Reshaping a minibinder against a Bartonella ribbon-helix-helix protein

A lone tryptophan near the N terminus marks one edge of the binding site on this target, a ribbon-helix-helix domain-containing protein from Bartonella. The rest of the site runs across largely hydrophobic helical surfaces to a polar loop, and a 66-residue minibinder meets it with two helices.

Target sequence: MHENNPIDWKKAVPRKISVRIGGHTTSVSLEQPFLDILKAIARKKGQSLAFIITDFDSKRPQKASLSASLRVYALQYVLTQRL

Starting binder: SIIQQIQLLLALAPQTAKEIMEAMAEAAKSGDEEEIEEFKEMLEILKEALEKLEELLEKYEGEEEQ

Computed backbone of the complex, before any changes:
Amino acid sequence: MHENNPIDWKKAVPRKISVRIGGHTTSVSLEQPFLDILKAIARKKGQSLAFIITDFDSKRPQKASLSASLRVYALQYVLTQRL
Amino acid sequence: SIIQQIQLLLALAPQTAKEIMEAMAEAAKSGDEEEIEEFKEMLEILKEALEKLEELLEKYEGEEEQ
């Protein structure tokens, strides 16, 4: 018999973050689970979170929002992980 | 917990898919075939990630049913 562990829905609320690189400020809204994955990517690459986001922003499809694109990027990382 | 993290990611996927599909519909109006293919690839990545997340969720929940 195990207890039901309900989802912590506060972590599903988007958090606005602002990152600055090269005199430019990029703002994005992401939920904590995606932010945690992006931080893991930054650690693996030896780069800051700000660099990861700004570099990705320069390469993404023009019509998708930065936030939606970053969520997909984070999930692509999950596909490559052994869990 | 890992189960809660997986559940949160699964719960957030529909909004992400909706945003990509809306962007793809706008690209289709402009006839930009390269953008359309990029959005299709993003949707495929999302689909594959969700399938893996569901698989992992079943694995971890199955381990707790003893």

All structures and effects described here are computed from a structural model, so they are plausible but have not been measured.

In the starting complex, the binder's first helix lays A11 against target W9, while its L8, L9 and L12 gather around target P33. Further along, binder E19 forms a salt bridge with target R71. The second helix passes the target's P61–A64 loop with E35, E38 and F39, then follows the target from V72 to L83 with residues including M42, I45, A49 and L56. Each variant is made from, and compared with, the parent sequence, meaning the best design up to that point.

The first swap, I20L, leaves predicted affinity about where it was, and the parent sequence stands. Isoleucine at this first-helix position only grazes target V72. Leucine brushes target A68 as well, but rearranging the same carbons produces no firm contact.

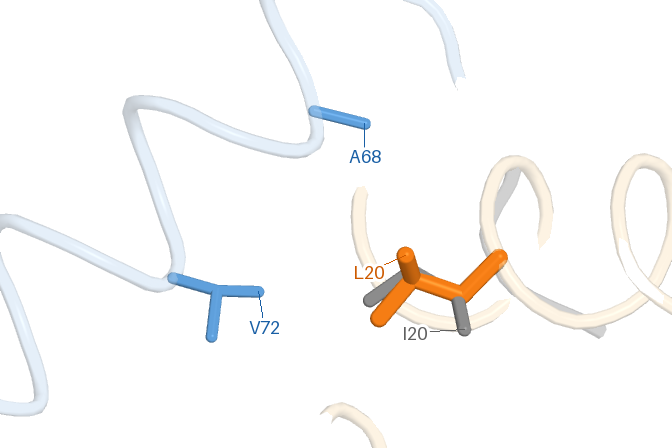
I20L beside target A68 and V72, with the old side chain in gray, the new one in orange and target residues in blue. Throughout, dashed lines are the polar contacts of just the one model drawn; some don't hold up in repeat predictions, and the text doesn't count them.

With F39H, in the second helix, the predicted effect is positive, and histidine is carried forward. Both rings rest against target A64, but neighbouring binder E38 now hydrogen-bonds to the backbone of target K63 and A64. A smaller, more polar ring may let the helix settle closer to this loop.

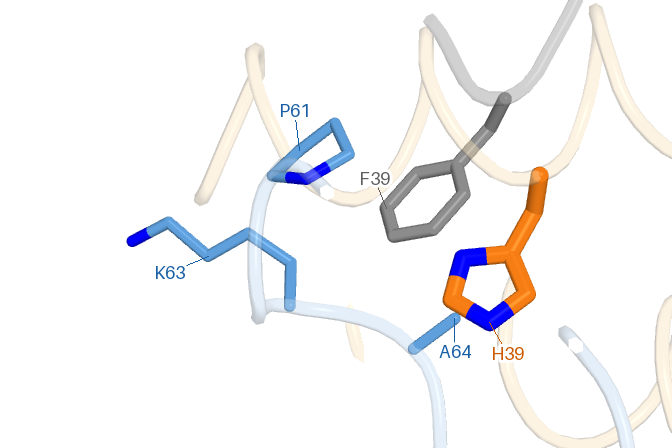
F39H with target P61, K63 and A64.

E19Q lowers predicted affinity and is dropped. The salt bridge to target R71 becomes a neutral hydrogen bond, while binder Q7 loses its packing against target I7 and binder E38 against target K63. In this setting, glutamine apparently gains nothing to repay the lost charge pairing.

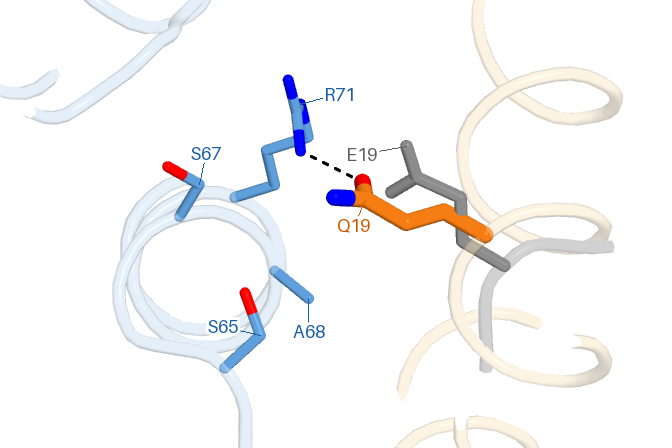
E19Q among target S65, S67, A68 and R71.

The double swap A23E/E38Y gives higher predicted affinity and becomes the parent sequence. Where alanine had no steady contact, binder E23 reaches target A64 and S65, hydrogen-bonding to the serine's side chain and backbone. Binder Y38 gives up the glutamate's backbone hydrogen bonds, but lies against target P61 and A64 and bonds to S69. Both helices now hold the loop, though the credit cannot be divided between the swaps.

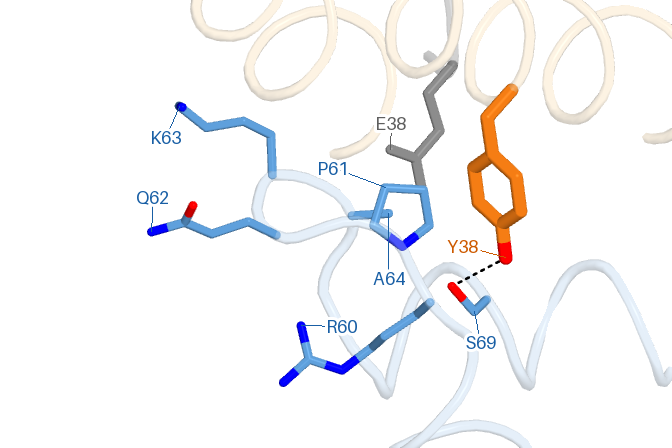
E38Y against the target loop from R60 to A64, with target S69.

For M42Q the predicted effect is negative, so methionine stays. Either side chain reaches from the second helix to target V72, but an amide is probably a poorer partner for valine than a nonpolar thioether. Binder E19 also loses its hydrogen bond to target S67, and binder E26 and A27 slip away from target K63.

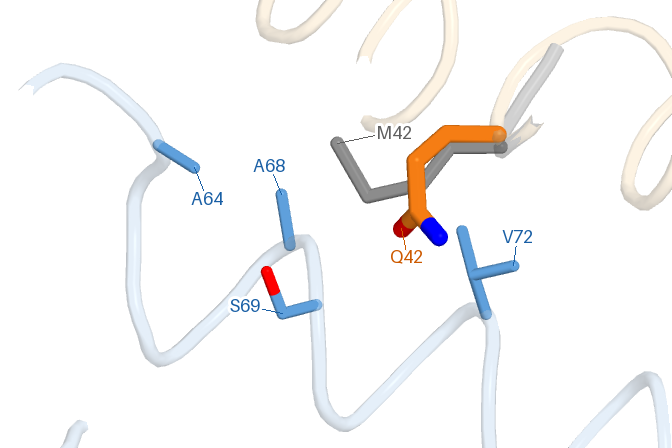
M42Q near target A64, A68, S69 and V72.

I20V makes little difference to predicted affinity and is not adopted. The shorter side chain keeps a faint touch on target A68 and loses the one on V72, which binder L46 now contacts. Removing a carbon from so marginal a contact seems to cost little.

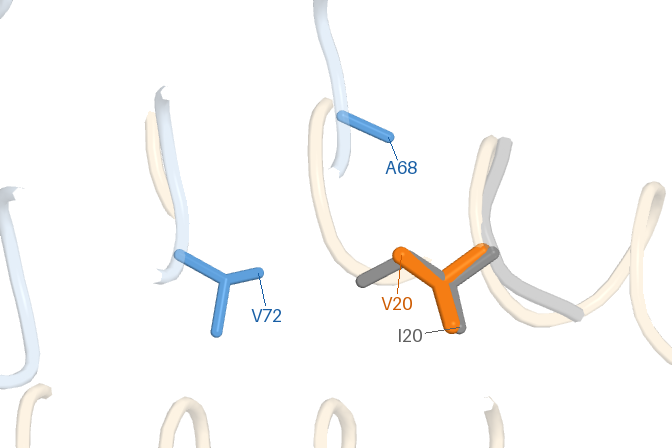
I20V facing target A68 and V72.

Predicted affinity is far lower with Y38R/M42F, and the pair is discarded. Binder R38 hydrogen-bonds to target Q62, abandoning the tyrosine's contacts with P61, A64 and S69. Binder F42 keeps target V72 and adds S69, while binder E19 loses its bonds to target S65 and S67 and sits near the like charge of target E31. The loss of one ring, the bulk of the other, or both could be responsible.

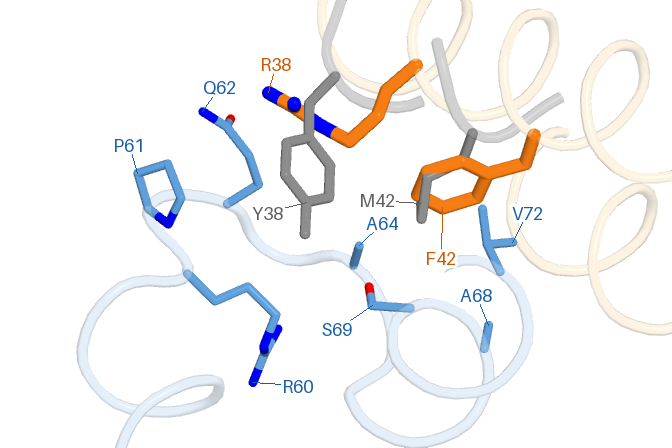
Y38R/M42F with target residues including P61, Q62, A64, S69 and V72.

L12A/E35N has a negative predicted effect, and neither swap is kept. In the first helix, alanine still touches target E31 and F34 but cannot reach target A12 and P33 as leucine did. In the second, asparagine only skims the loop, losing the glutamate's hydrogen bonds to the backbone of target Q62 and K63. Either shortening could explain the loss.

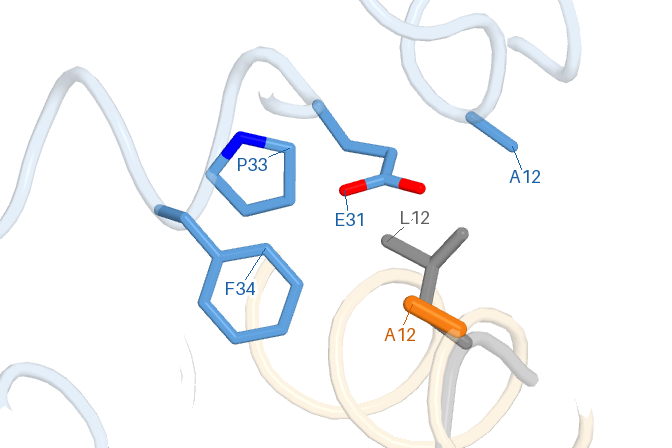
L12A over target A12, E31, P33 and F34.

L46I raises predicted affinity and joins the parent sequence. Leucine at this second-helix position made only glancing contact with target L75, whereas isoleucine sits against target V72, and binder I20 settles onto target A68. Branching nearer the backbone probably puts the hydrophobic bulk where the target can use it, outweighing the hydrogen bonds lost by binder E19 and E35.

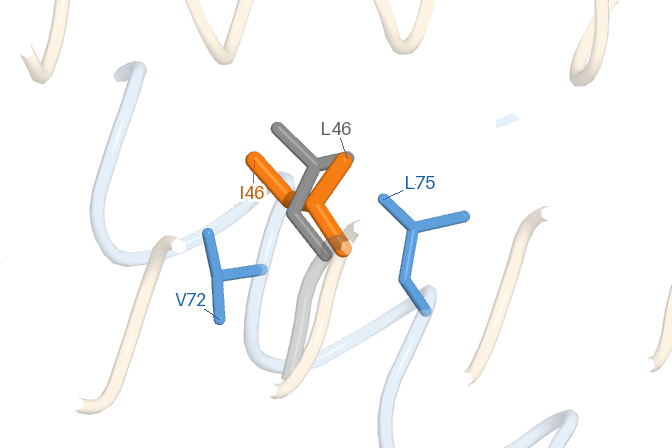
L46I alongside target V72 and L75.

The variant E26I/L53Y comes out with lower predicted affinity and is set aside. Binder position 26 loses a slight contact with target K63. Binder Y53 extends the leucine's contact with target V78 to L75 and L79 and bonds to the L75 backbone, but binder L8 and L9 lose target W9 and P33, respectively. The local gain may come at the first helix's expense, although neither swap is tested alone.

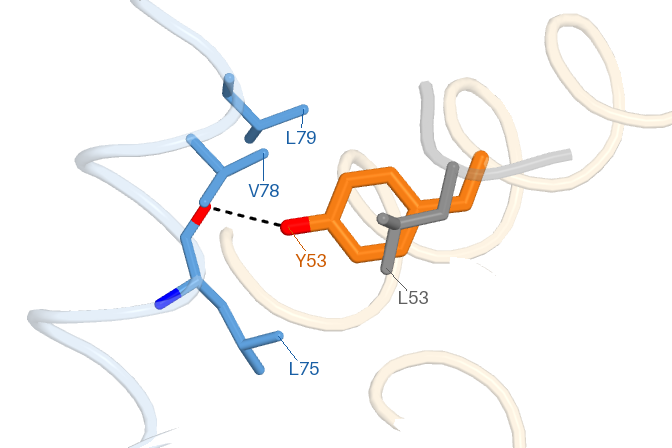
L53Y with target L75, V78 and L79.

With L9V, predicted affinity falls, so leucine remains. Binder L9 fits against the hydrophobic patch of target P33, F34 and I37. Valine merely brushes target P33, F34 and L75, and is most likely too short to fill the same space.

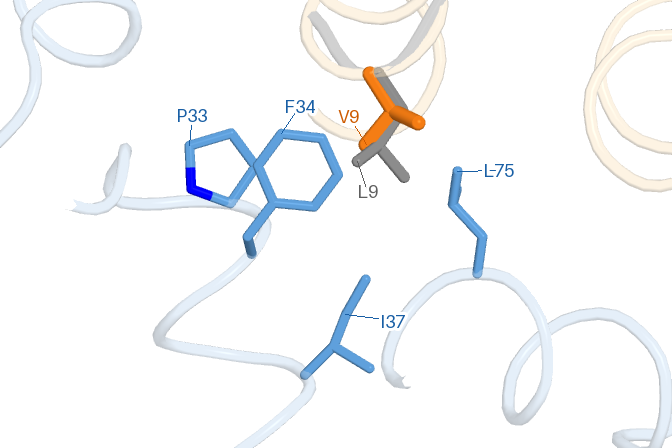
L9V at target P33, F34, I37 and L75.

Tried again on the current parent sequence, E19Q has a neutral predicted effect and is not taken up. The salt bridge goes as before, but glutamine now hydrogen-bonds to target S65, S67 and R71, with S67 a partner the parent's glutamate lacks. This wider network may make up for the missing charge.

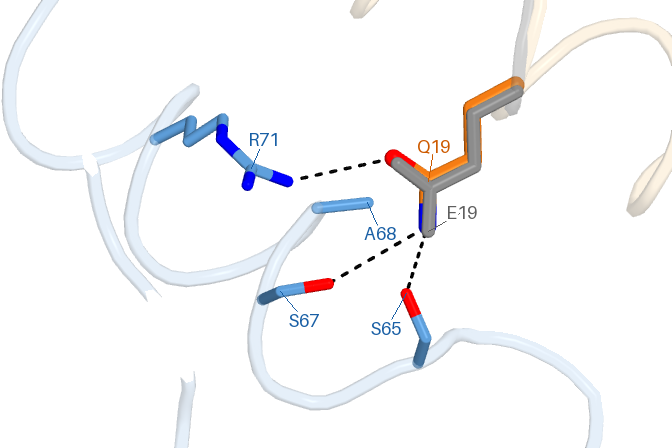
E19Q with target S65, S67, A68 and R71.

The predicted effect of I20Y is negative, and the parent sequence is unchanged. Tyrosine keeps target A68, bonds to its backbone and reaches target A64 and V72. However, binder E19 and E23 each lose hydrogen bonding to target S65, suggesting that the large ring crowds its polar neighbours.

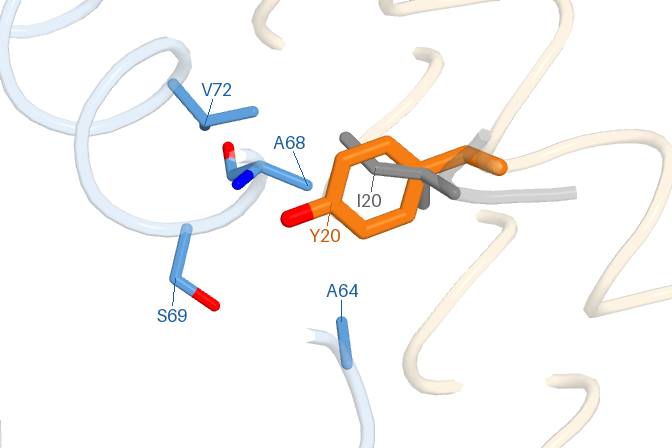
I20Y among target A64, A68, S69 and V72.

Combined as E19Q/I20V, two familiar swaps give higher predicted affinity, and both are carried forward. Binder Q19 trades the salt bridge for hydrogen bonds spanning target S65, S67 and R71, and now also lies against target A68, from which the smaller binder V20 withdraws. E19Q alone was neutral on this parent, as was I20V on an earlier one, so the benefit seems to need both, perhaps because valine makes room for glutamine.

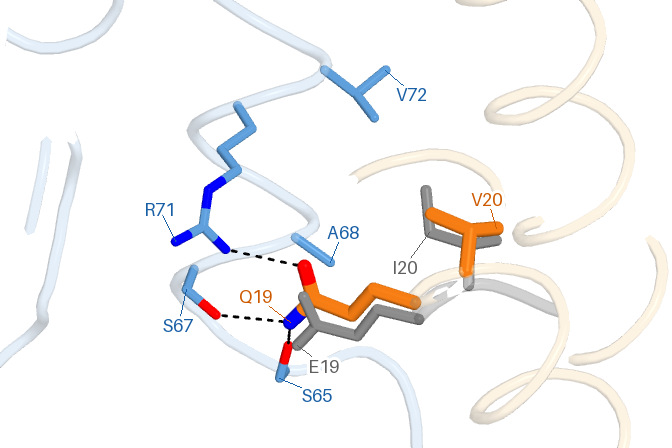
E19Q/I20V with target S65, S67, A68, R71 and V72.

H39T brings predicted affinity down and is rejected. By now binder H39 rests against target K63 and A64 and hydrogen-bonds to the K63 backbone. Threonine, probably too short, makes no lasting contact. The bonds from binder Q19 to target S67 and from binder E23 to the target S65 side chain disappear too.

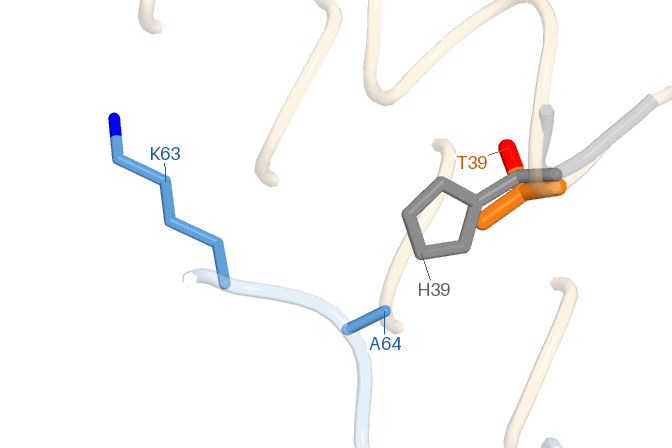
H39T next to target K63 and A64.

Near the binder's C terminus, E63I has essentially no predicted effect and is not kept. Neither glutamate nor isoleucine makes steady contact with the target from here.

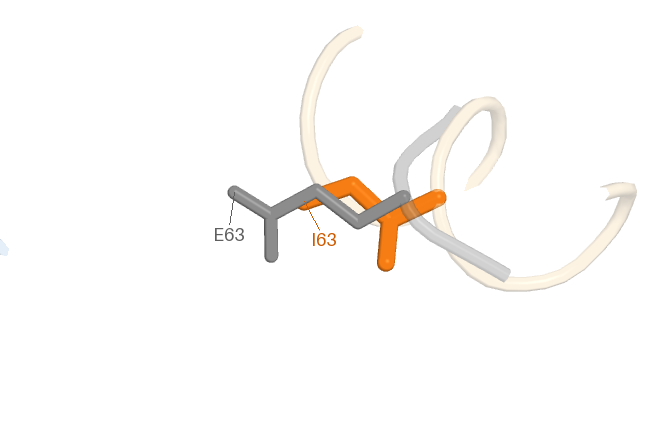
E63I, with no target residue close enough to be drawn.

For Y38A/K52Y the predicted effect is strongly negative, and the parent sequence holds. Binder A38 keeps target P61 but loses A64, and binder H39 loses its bond to the target K63 backbone. Binder Y52 adds target V78, R82 and the L83 backbone to the lysine's contact with L79. Removing Y38 is the likelier cause, since the earlier large drop also involved it, but neither variant isolates that change.

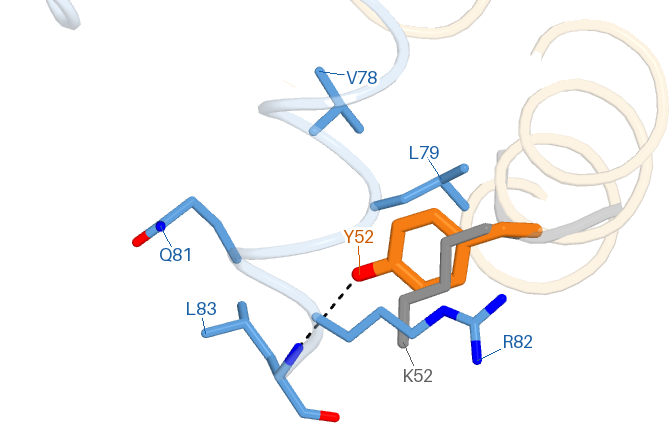
K52Y beside target V78, L79, Q81, R82 and L83.

Predicted affinity holds level with A11I/E65A, which is not adopted. Binder I11 leans on target W9 just as alanine did, finding no new partner for its extra bulk. Binder position 65 has no steady target contact in either form.

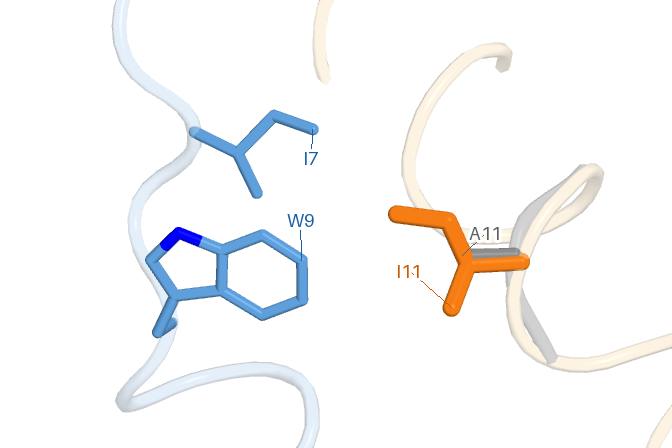
A11I near target I7 and W9.

K52R leaves predicted affinity much the same, so lysine stays. Arginine preserves the contact with target L79 and adds a hydrogen bond to the backbone of target Q81. Such a bond at the rim of the interface may be worth little, because water competes for it.

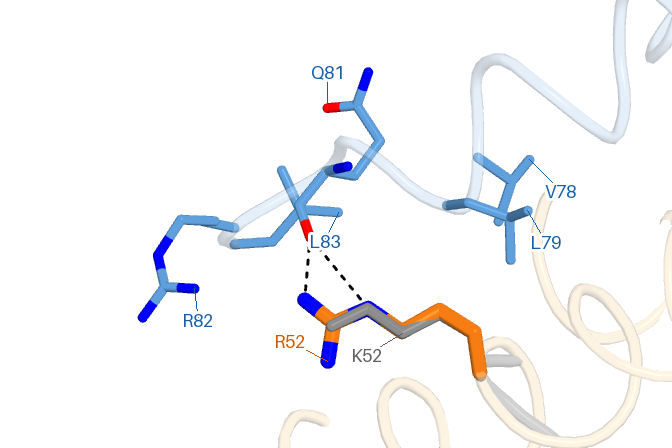
K52R with target V78, L79, Q81, R82 and L83.

The best design overall carries E19Q/I20V/A23E/E38Y/F39H/L46I. Its predicted affinity is far higher than that of the starting binder, and its interface is modelled with confidence.

Final binder: SIIQQIQLLLALAPQTAKQVMEEMAEAAKSGDEEEIEYHKEMLEIIKEALEKLEELLEKYEGEEEQ

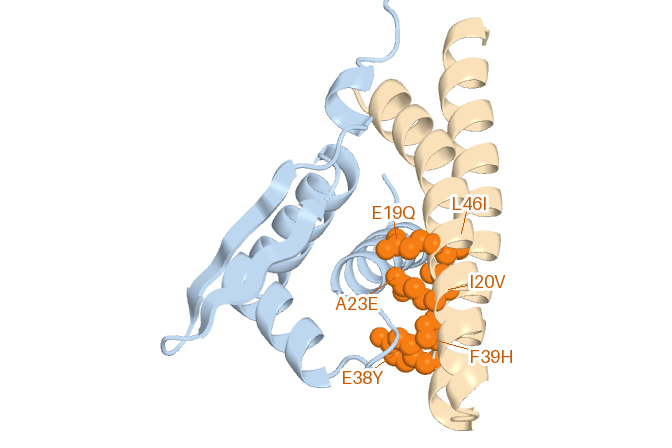
The whole final complex, with the target in pale blue, the binder in pale orange and side chains that differ from the start as orange spheres.

Taken together, the predictions favor a binder that covers two hydrophobic surfaces and grips the polar loop. The target patch around P33 and F34 is covered by binder leucines 8, 9 and 12, with the clearest evidence for leucine at 9. Target V72 is best served by nonpolar side chains, methionine at binder position 42 and isoleucine at 46. Along the target stretch from P61 to S65, the favored binder residues are E23, E35 and H39, all able to hydrogen-bond to the loop's backbone, with Y38 lying against target P61 and A64. Binder Q19 suits target S65, S67 and R71, but comes out ahead of glutamate only with a small valine beside it at 20.

The predictions argue against shortening binder positions 9 or 39, placing an amide at 42 or putting a large ring at 20. Paired swaps also warn against removing Y38 or trimming positions 12 and 35. Larger side chains at binder positions 11, 52 and 53 bring no predicted gain in the variants tried, and new contacts appear to be worth little when they unsettle the hold on the loop or the hydrophobic patches.